User: How can an antibody cover a surface where exposed leucines sit among lysines and an arginine, burying the greasy parts while satisfying the charges? The target is a UPF0033 domain-containing protein from Gammaproteobacteria.

Target sequence: MSSEPLEIDARGLMCPLPLLRLKKALVSVEVGERVRILATDPAARLDFGVFLEQAGHLQITCEEHGEWLCFVIEKGPKTS

Starting Fv: VH: DVQLQESGPSLVKPSQTLSLTCSVTGDSIRKDDWSWIRKFPGNRLEYMGYVSYLGRIYYNPSLKSRISITRDTSKNQYYLDLNSVTTEDTATYYCANDTDDYWGQGTLVTVSA VL: DIVLTQSPATLSVTPGNSVSLSCRASQSVSNSLHWYQQKSHESPRLLIKFVTRSASGIPSRFSGSGSGTDFTLSINSVETEDFGMYFCQQEKGEPATFGGGTKLEIK

The predicted pose of the binder on its target:
Amino acid sequence: MSSEPLEIDARGLMCPLPLLRLKKALVSVEVGERVRILATDPAARLDFGVFLEQAGHLQITCEEHGEWLCFVIEKGPKTS
Amino acid sequence: DVQLQESGPSLVKPSQTLSLTCSVTGDSIRKDDWSWIRKFPGNRLEYMGYVSYLGRIYYNPSLKSRISITRDTSKNQYYLDLNSVTTEDTATYYCANDTDDYWGQGTLVTVSA
Amino acid sequence: DIVLTQSPATLSVTPGNSVSLSCRASQSVSNSLHWYQQKSHESPRLLIKFVTRSASGIPSRFSGSGSGTDFTLSINSVETEDFGMYFCQQEKGEPATFGGGTKLEIK
Repeated sequence: MSSEPLEIDARGLMCPLPLLRLKKALVSVEVGERVRILATDPAARLDFGVFLEQAGHLQITCEEHGEWLCFVIEKGPKTS
Repeated sequence: DVQLQESGPSLVKPSQTLSLTCSVTGDSIRKDDWSWIRKFPGNRLEYMGYVSYLGRIYYNPSLKSRISITRDTSKNQYYLDLNSVTTEDTATYYCANDTDDYWGQGTLVTVSA
Repeated sequence: DIVLTQSPATLSVTPGNSVSLSCRASQSVSNSLHWYQQKSHESPRLLIKFVTRSASGIPSRFSGSGSGTDFTLSINSVETEDFGMYFCQQEKGEPATFGGGTKLEIK
């Protein structure tokens, strides 16, 4: 297992593409692993928030870097 | 399990609209994202677009003036319309869910006078 | 569009030997590079996601490496079921694009 999160650069992509990239990354990692995703579309904050709550994943951080955002997300266990 | 099947005409005349249906079984299309991908003669693949589980649409810019992707959740189907086709649109068309790697079998559509 | 150039176009191999397939991007795609297999009369099948991560159910003889613009799919000890087309795909840019493919065939 890598010591660094899987990083997805979605800067320059417009809704709904950043969310699609995030979903594909989360399917590709195990529970407890982290994904880092970079985005410029301001809609990503809302789109990710809704998706993470529904899917049971945890937003660890969201850092602003001027024109773009950096999210770190941890894959949560599925609830039955 | 989830299965996808393309249906529609195998022959379309130039300048007409190419219309395809993807029928999905095994789960509701409302829950996931669904795409269209085509393969030209000579093995070139092109990502055409998709519809998200929230009903949002993405189109490849090269097709944006001609393409429409829609869905009918009551029928568990989604659709491709490609307007003003030419022989360069001859390809095998696939419906797919990219995230979970589910693909239809593909349907060859020939555009010929 | 980001162009992916795969080489060689055709690769002939005797089963049991190992091969490497190349994919080169016209600009950095970071790690948003995936590999698909497509056998005759079948739909594409995802092999490797994000350069190195095997898709579910993919034999361990398939592995990926590379970064940025240069990527490799390796198949150790090729089996007869592996013959077919191999495509790389990038999702860094808009639109997502595929390489032209490498045909793996029996020598």

Advisor: It needs hydrophobic and acidic side chains close together. All structures and binding changes here come from computation, not measurement. Numbering is sequential along each chain. Binder residues are marked HC (heavy chain) or LC (light chain), and unmarked residues are the target's. Each round is compared with the reference, the best design so far.

User: What happens with HC Y53→H/I57→V and LC G93→L?

Advisor: Computed binding goes down, so the start remains the reference. In CDR-H2, HC Y53 grazes L19, K23, F51 and Q54, whereas histidine rests against L19 and hydrogen-bonds to K23. HC V57 and LC L93 lose their predecessors' faint contacts, and HC D33 comes away from L20. These losses may outweigh the new bond.

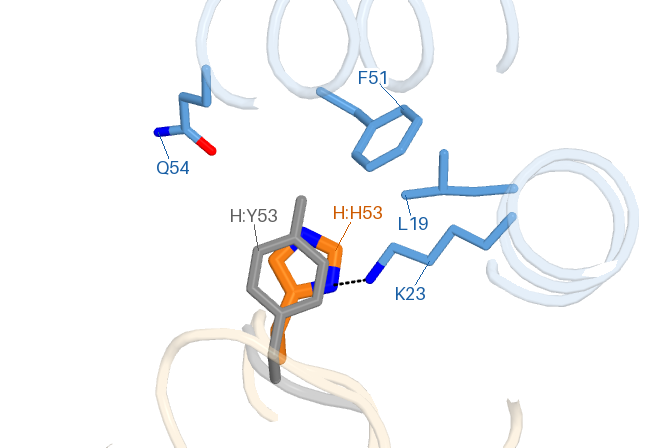
HC Y53→H beside target L19, K23, F51 and Q54, with the old side chain gray, the new one orange and target residues blue. Each close-up shows one of several predicted models, with close polar atoms joined by dashes; only those that persist from model to model count as bonds in the text.

User: And HC Y58→W/D98→E?

Advisor: Computed binding stays about level, and neither is kept. Tryptophan covers P16 and L17 as tyrosine does, suggesting room for a larger ring. In CDR-H3, the longer acid brushes L20 as well as K24 without engaging either firmly.

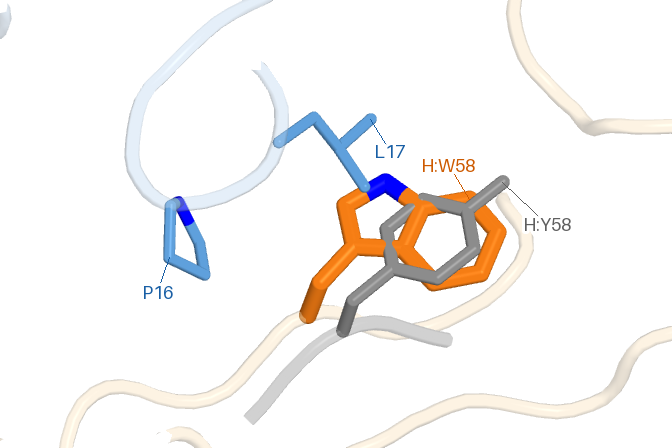
HC Y58→W with target P16 and L17.

User: What about LC F50→V/R53→I?

Advisor: The pair is predicted to destabilize the complex severely and is dropped. In the reference's CDR-L2, LC F50 nestles among L6, I8, K24, A25 and S28, while LC R53 meets L6 and hydrogen-bonds to the S28 backbone. The mutant cannot be placed reliably, so its contacts are unknown. Valine may be too small to replace the ring, though the arginine is lost too.

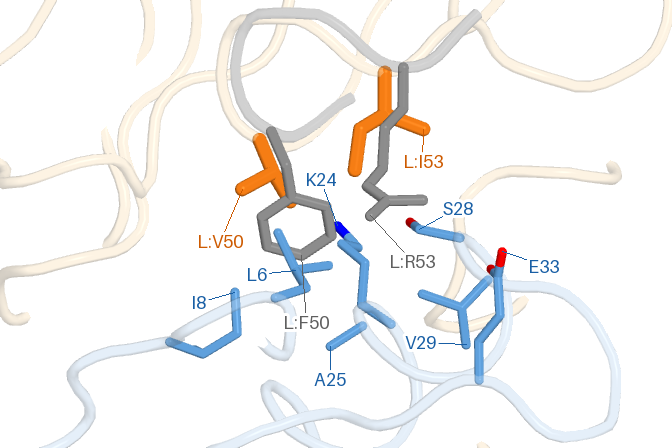
LC F50→V/R53→I near target L6, I8, K24, A25 and S28.

User: How do HC D98→E and LC E91→D fare?

Advisor: Computed binding goes up, making this the reference. In CDR-L3, the shorter LC D91 keeps salt bridges with R21 and K24 but no longer lies against K24. HC E98 skims L20 instead of K24, and HC T99 gains contact with K23. The acids may fit this basic helix better at their new lengths, but neither mutation is tested alone.

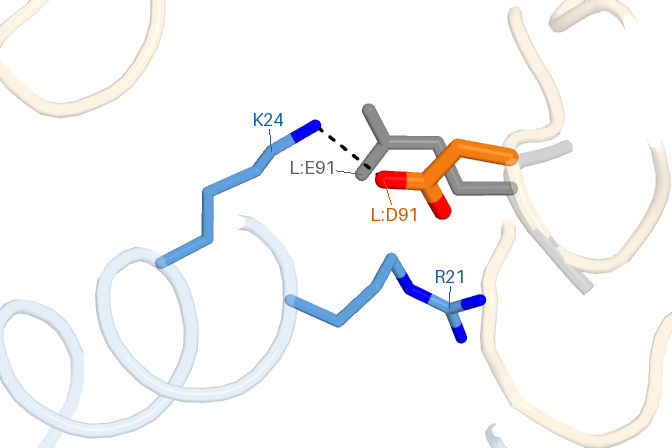
LC E91→D with target R21 and K24.

User: What comes of HC T99→E and LC E94→Y?

Advisor: They are predicted to destabilize the complex, so the reference stands. HC E99 forms a salt bridge with K23 but gives up threonine's contact with V27, and HC D32 loses its own bridge to K23. LC Y94 touches L17 as glutamate does. The likely trade is one ion pair for another, at the cost of hydrophobic contact.

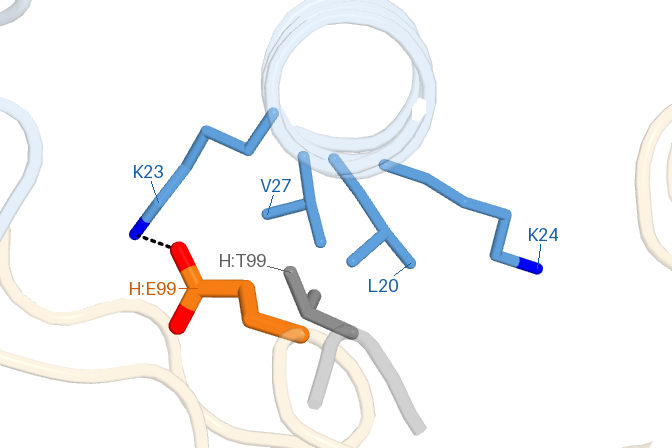
HC T99→E among target L20, K23, K24 and V27.

User: And HC R56→K/I57→A/Y58→S?

Advisor: Computed binding goes down sharply, and all are discarded. Lysine lies against C15 and P16 but lacks arginine's salt bridge to D47. Serine keeps the tyrosine's contact with P16 and loses L17, while HC position 57 stays peripheral. Losing both ion pair and aromatic cover plausibly explains the drop.

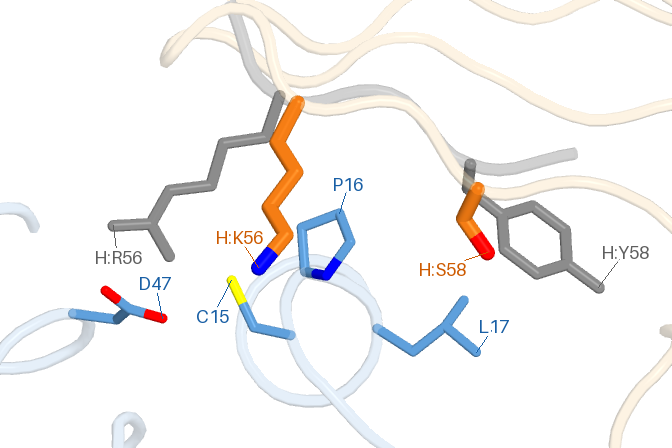
HC R56→K/Y58→S with target C15, P16, L17 and D47.

User: What do HC Y53→F and LC G93→E do?

Advisor: They leave computed binding essentially unchanged and are not adopted. Phenylalanine sits on L19 and F51 just as tyrosine now does, so the hydroxyl seems dispensable here. LC E93, like glycine, only grazes L13.

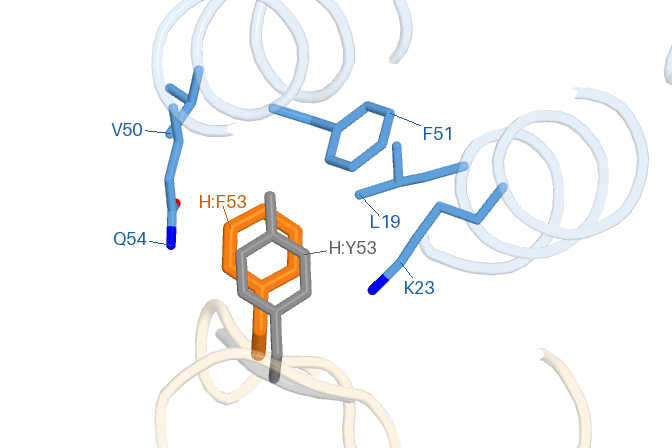
HC Y53→F near target L19, K23, V50, F51 and Q54.

User: How about HC Y50→R and LC S32→Q?

Advisor: This round is predicted to destabilize the complex and is set aside. HC Y50 hydrogen-bonds to the P16 backbone and covers P16, L17 and L20. Arginine retains only L20 and brings positive charge close to R21. LC Q32 newly reaches I8, apparently too little compensation.

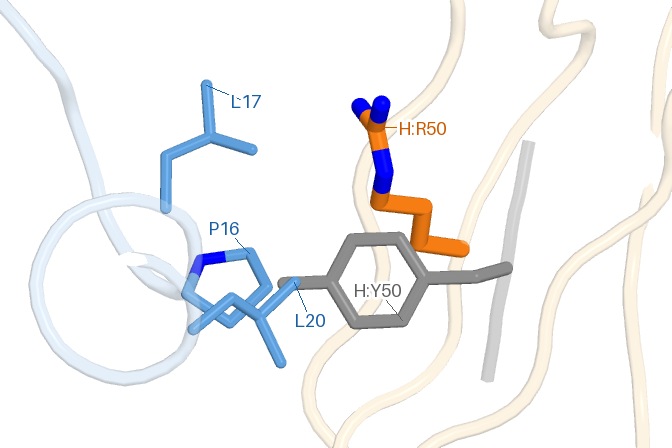
HC Y50→R with target P16, L17 and L20.

User: What follows from HC K31→R/T99→P?

Advisor: Together they are predicted to stabilize the complex, and both enter the reference. Proline presses against L20, K23 and K24, where threonine meets K23 and V27. HC R31, in CDR-H1, loses lysine's faint touch on K23. Elsewhere, HC Y53 gains a hydrogen bond to the target backbone and HC Y50 loses one. Nonpolar contact along the helix may help, though proline's share is not isolated.

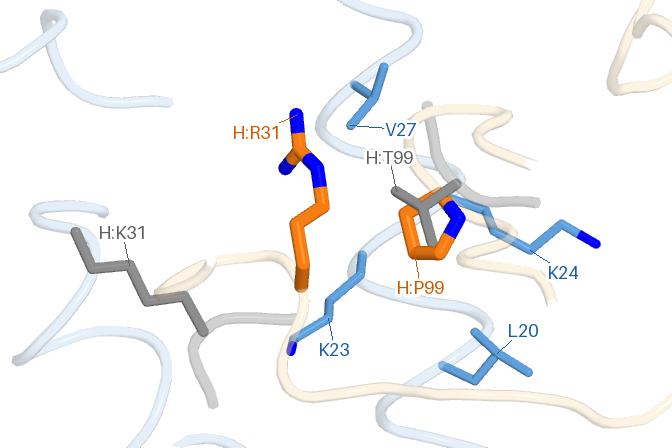
HC K31→R/T99→P with target L20, K23, K24 and V27.

User: And HC I57→L/D100→L?

Advisor: Computed binding goes down steeply, leaving the reference in place. HC position 57 skims P16 either way, and HC L100 loses the aspartate's slight contact with V27. Such marginal contacts hardly explain the drop. The effect may be indirect, since CDR-H2 loses packing against D47 and its hydrogen bond to F51.

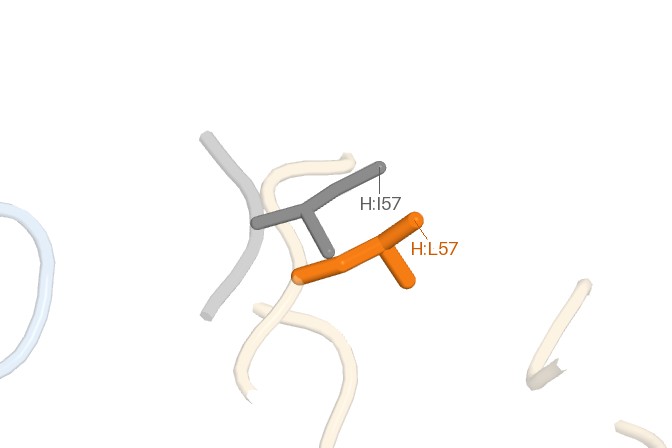
HC I57→L, with no target residue close enough to be drawn.

User: What about HC S52→D and LC P95→L/A96→T?

Advisor: Computed binding goes up, and all three carry forward. HC D52 grazes P16 as serine does, LC position 95 still has no lasting contact, and LC T96 just reaches R21. The benefit may come through neighbours: HC Y50 regains its bond to the P16 backbone and its contact with L17, and HC D33 returns to L20.

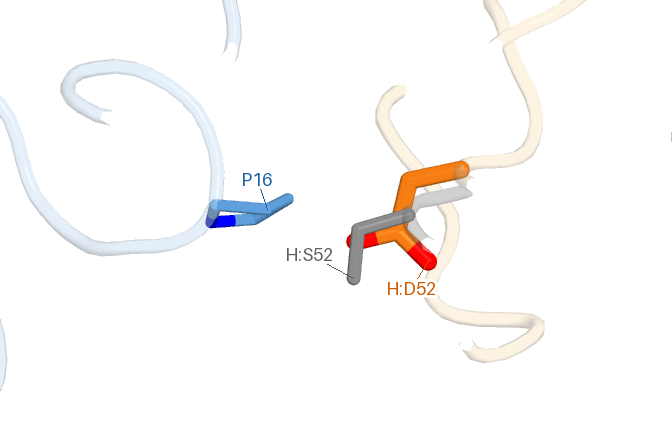
HC S52→D beside target P16.

User: How do HC D52→N and LC K49→R compare?

Advisor: Computed binding holds roughly steady, so the reference is retained. Asparagine brushes P16 like aspartate, suggesting that the charge there is not essential. In the framework, LC K49 hydrogen-bonds to S28, whereas arginine only skirts K24, V27 and S28. A salt bridge gained between LC D91 and R21 may offset that.

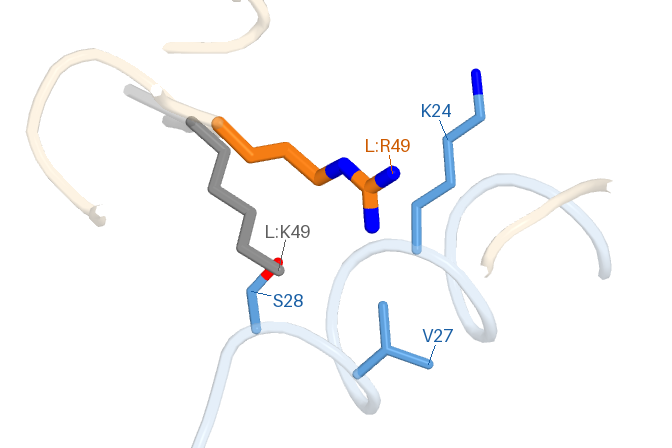
LC K49→R with target K24, V27 and S28.

User: And HC I29→V/I57→L/P99→V?

Advisor: The set is predicted to stabilize the complex and becomes the reference. HC V99 contacts K23, K24 and V27, where proline by now holds only K23 and V27, a plausible source of the gain. HC position 29 stays off the target, and HC L57 lightly touches P16. That leucine is tolerated here, which points to HC D100→L as the likelier cause of the earlier steep drop.

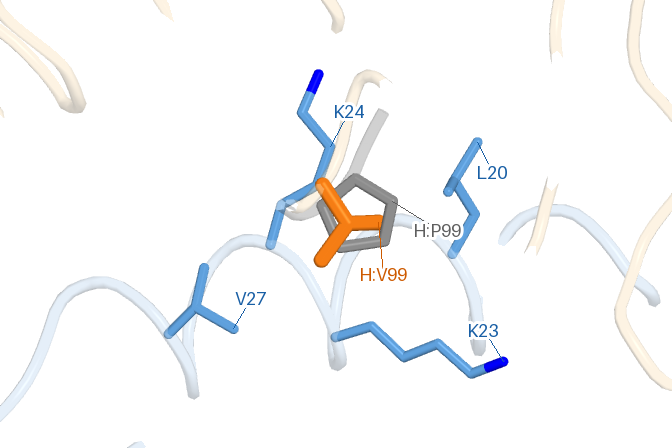
HC P99→V among target L20, K23, K24 and V27.

User: What happens with HC V29→I and LC R53→Y?

Advisor: Computed binding hardly moves, and neither is kept. Tyrosine preserves the contact with L6 and replaces arginine's hydrogen bond to the S28 backbone with packing against S28, seemingly an even exchange. HC I29 remains away from the interface.

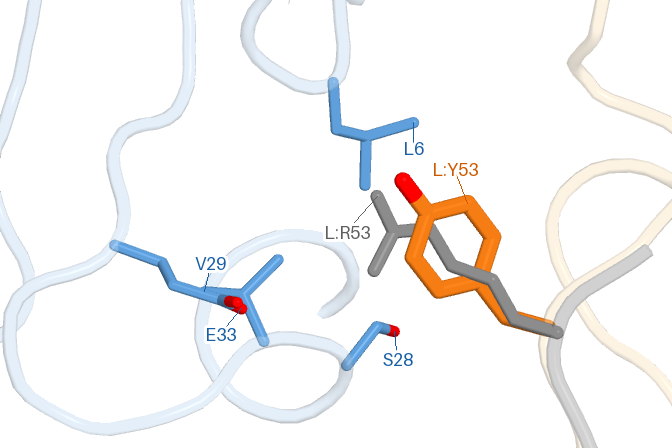
LC R53→Y near target L6, S28, V29 and E33.

User: What about HC Y58→F and LC F50→E/G93→N?

Advisor: Computed binding goes down, so the reference stays. HC F58 still covers L17. LC E50 keeps L6 and hydrogen-bonds to S28, but abandons the ring's contacts with I8, K24 and A25. The backbones of LC positions 93 and 94 also lose their hydrogen bonds to R21. A carboxylate probably suits the largely nonpolar patch poorly, though the CDR-L3 mutation may share the blame.

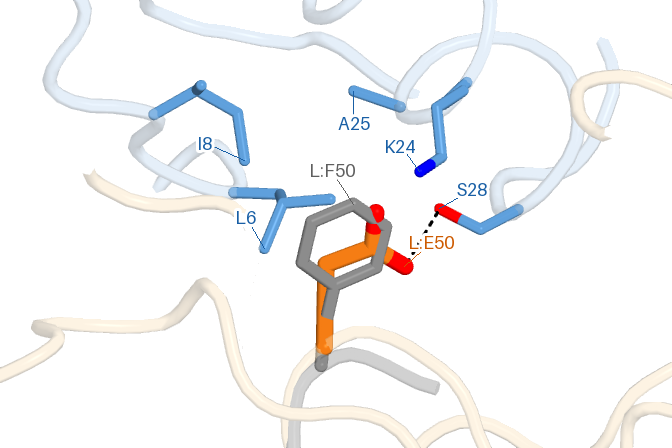
LC F50→E with target L6, I8, K24, A25 and S28.

User: Which design is best overall?

Advisor: It carries HC I29→V/K31→R/S52→D/I57→L/D98→E/T99→V and LC E91→D/P95→L/A96→T. Its computed binding is far above the start's, and its interface is modelled with confidence.

Final Fv: VH: DVQLQESGPSLVKPSQTLSLTCSVTGDSVRRDDWSWIRKFPGNRLEYMGYVDYLGRLYYNPSLKSRISITRDTSKNQYYLDLNSVTTEDTATYYCANEVDDYWGQGTLVTVSA VL: DIVLTQSPATLSVTPGNSVSLSCRASQSVSNSLHWYQQKSHESPRLLIKFVTRSASGIPSRFSGSGSGTDFTLSINSVETEDFGMYFCQQDKGELTTFGGGTKLEIK

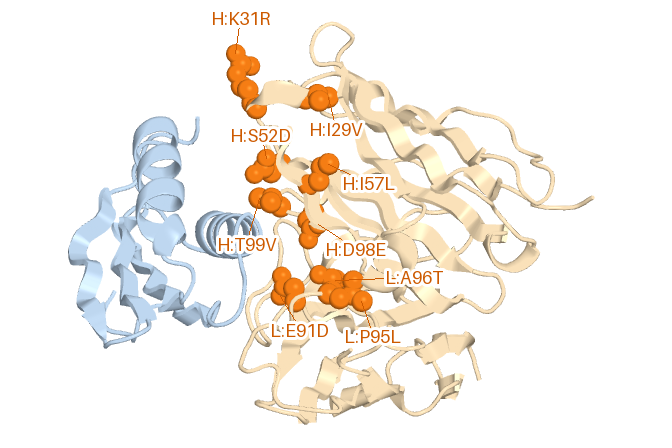
The whole final complex, with the target pale blue, the binder pale orange and side chains that differ from the start as orange spheres.

User: What does this target want from a binder?

Advisor: The predictions favor aromatic rings over its hydrophobic patches: LC F50 against L6, I8 and A25, HC Y50 and HC Y58 around P16 and L17, and HC Y53 on L19 and F51. Some ring swaps appear tolerated, namely tryptophan at HC 58 and phenylalanine at HC 53.

They also favor acids facing the basic helix, with HC D33 at K23 and HC E98 and LC D91 at K24, while the CDR-L3 backbone holds R21. HC R56 and LC K92 answer D47 and D9, and HC 99 does best with a compact nonpolar side chain.

Because mutations come in groups, the cautions are inferences: avoid small or charged replacements for the rings at LC 50, HC 50 and HC 58, positive charge near R21, an acid at HC 99, and leucine in place of HC D100.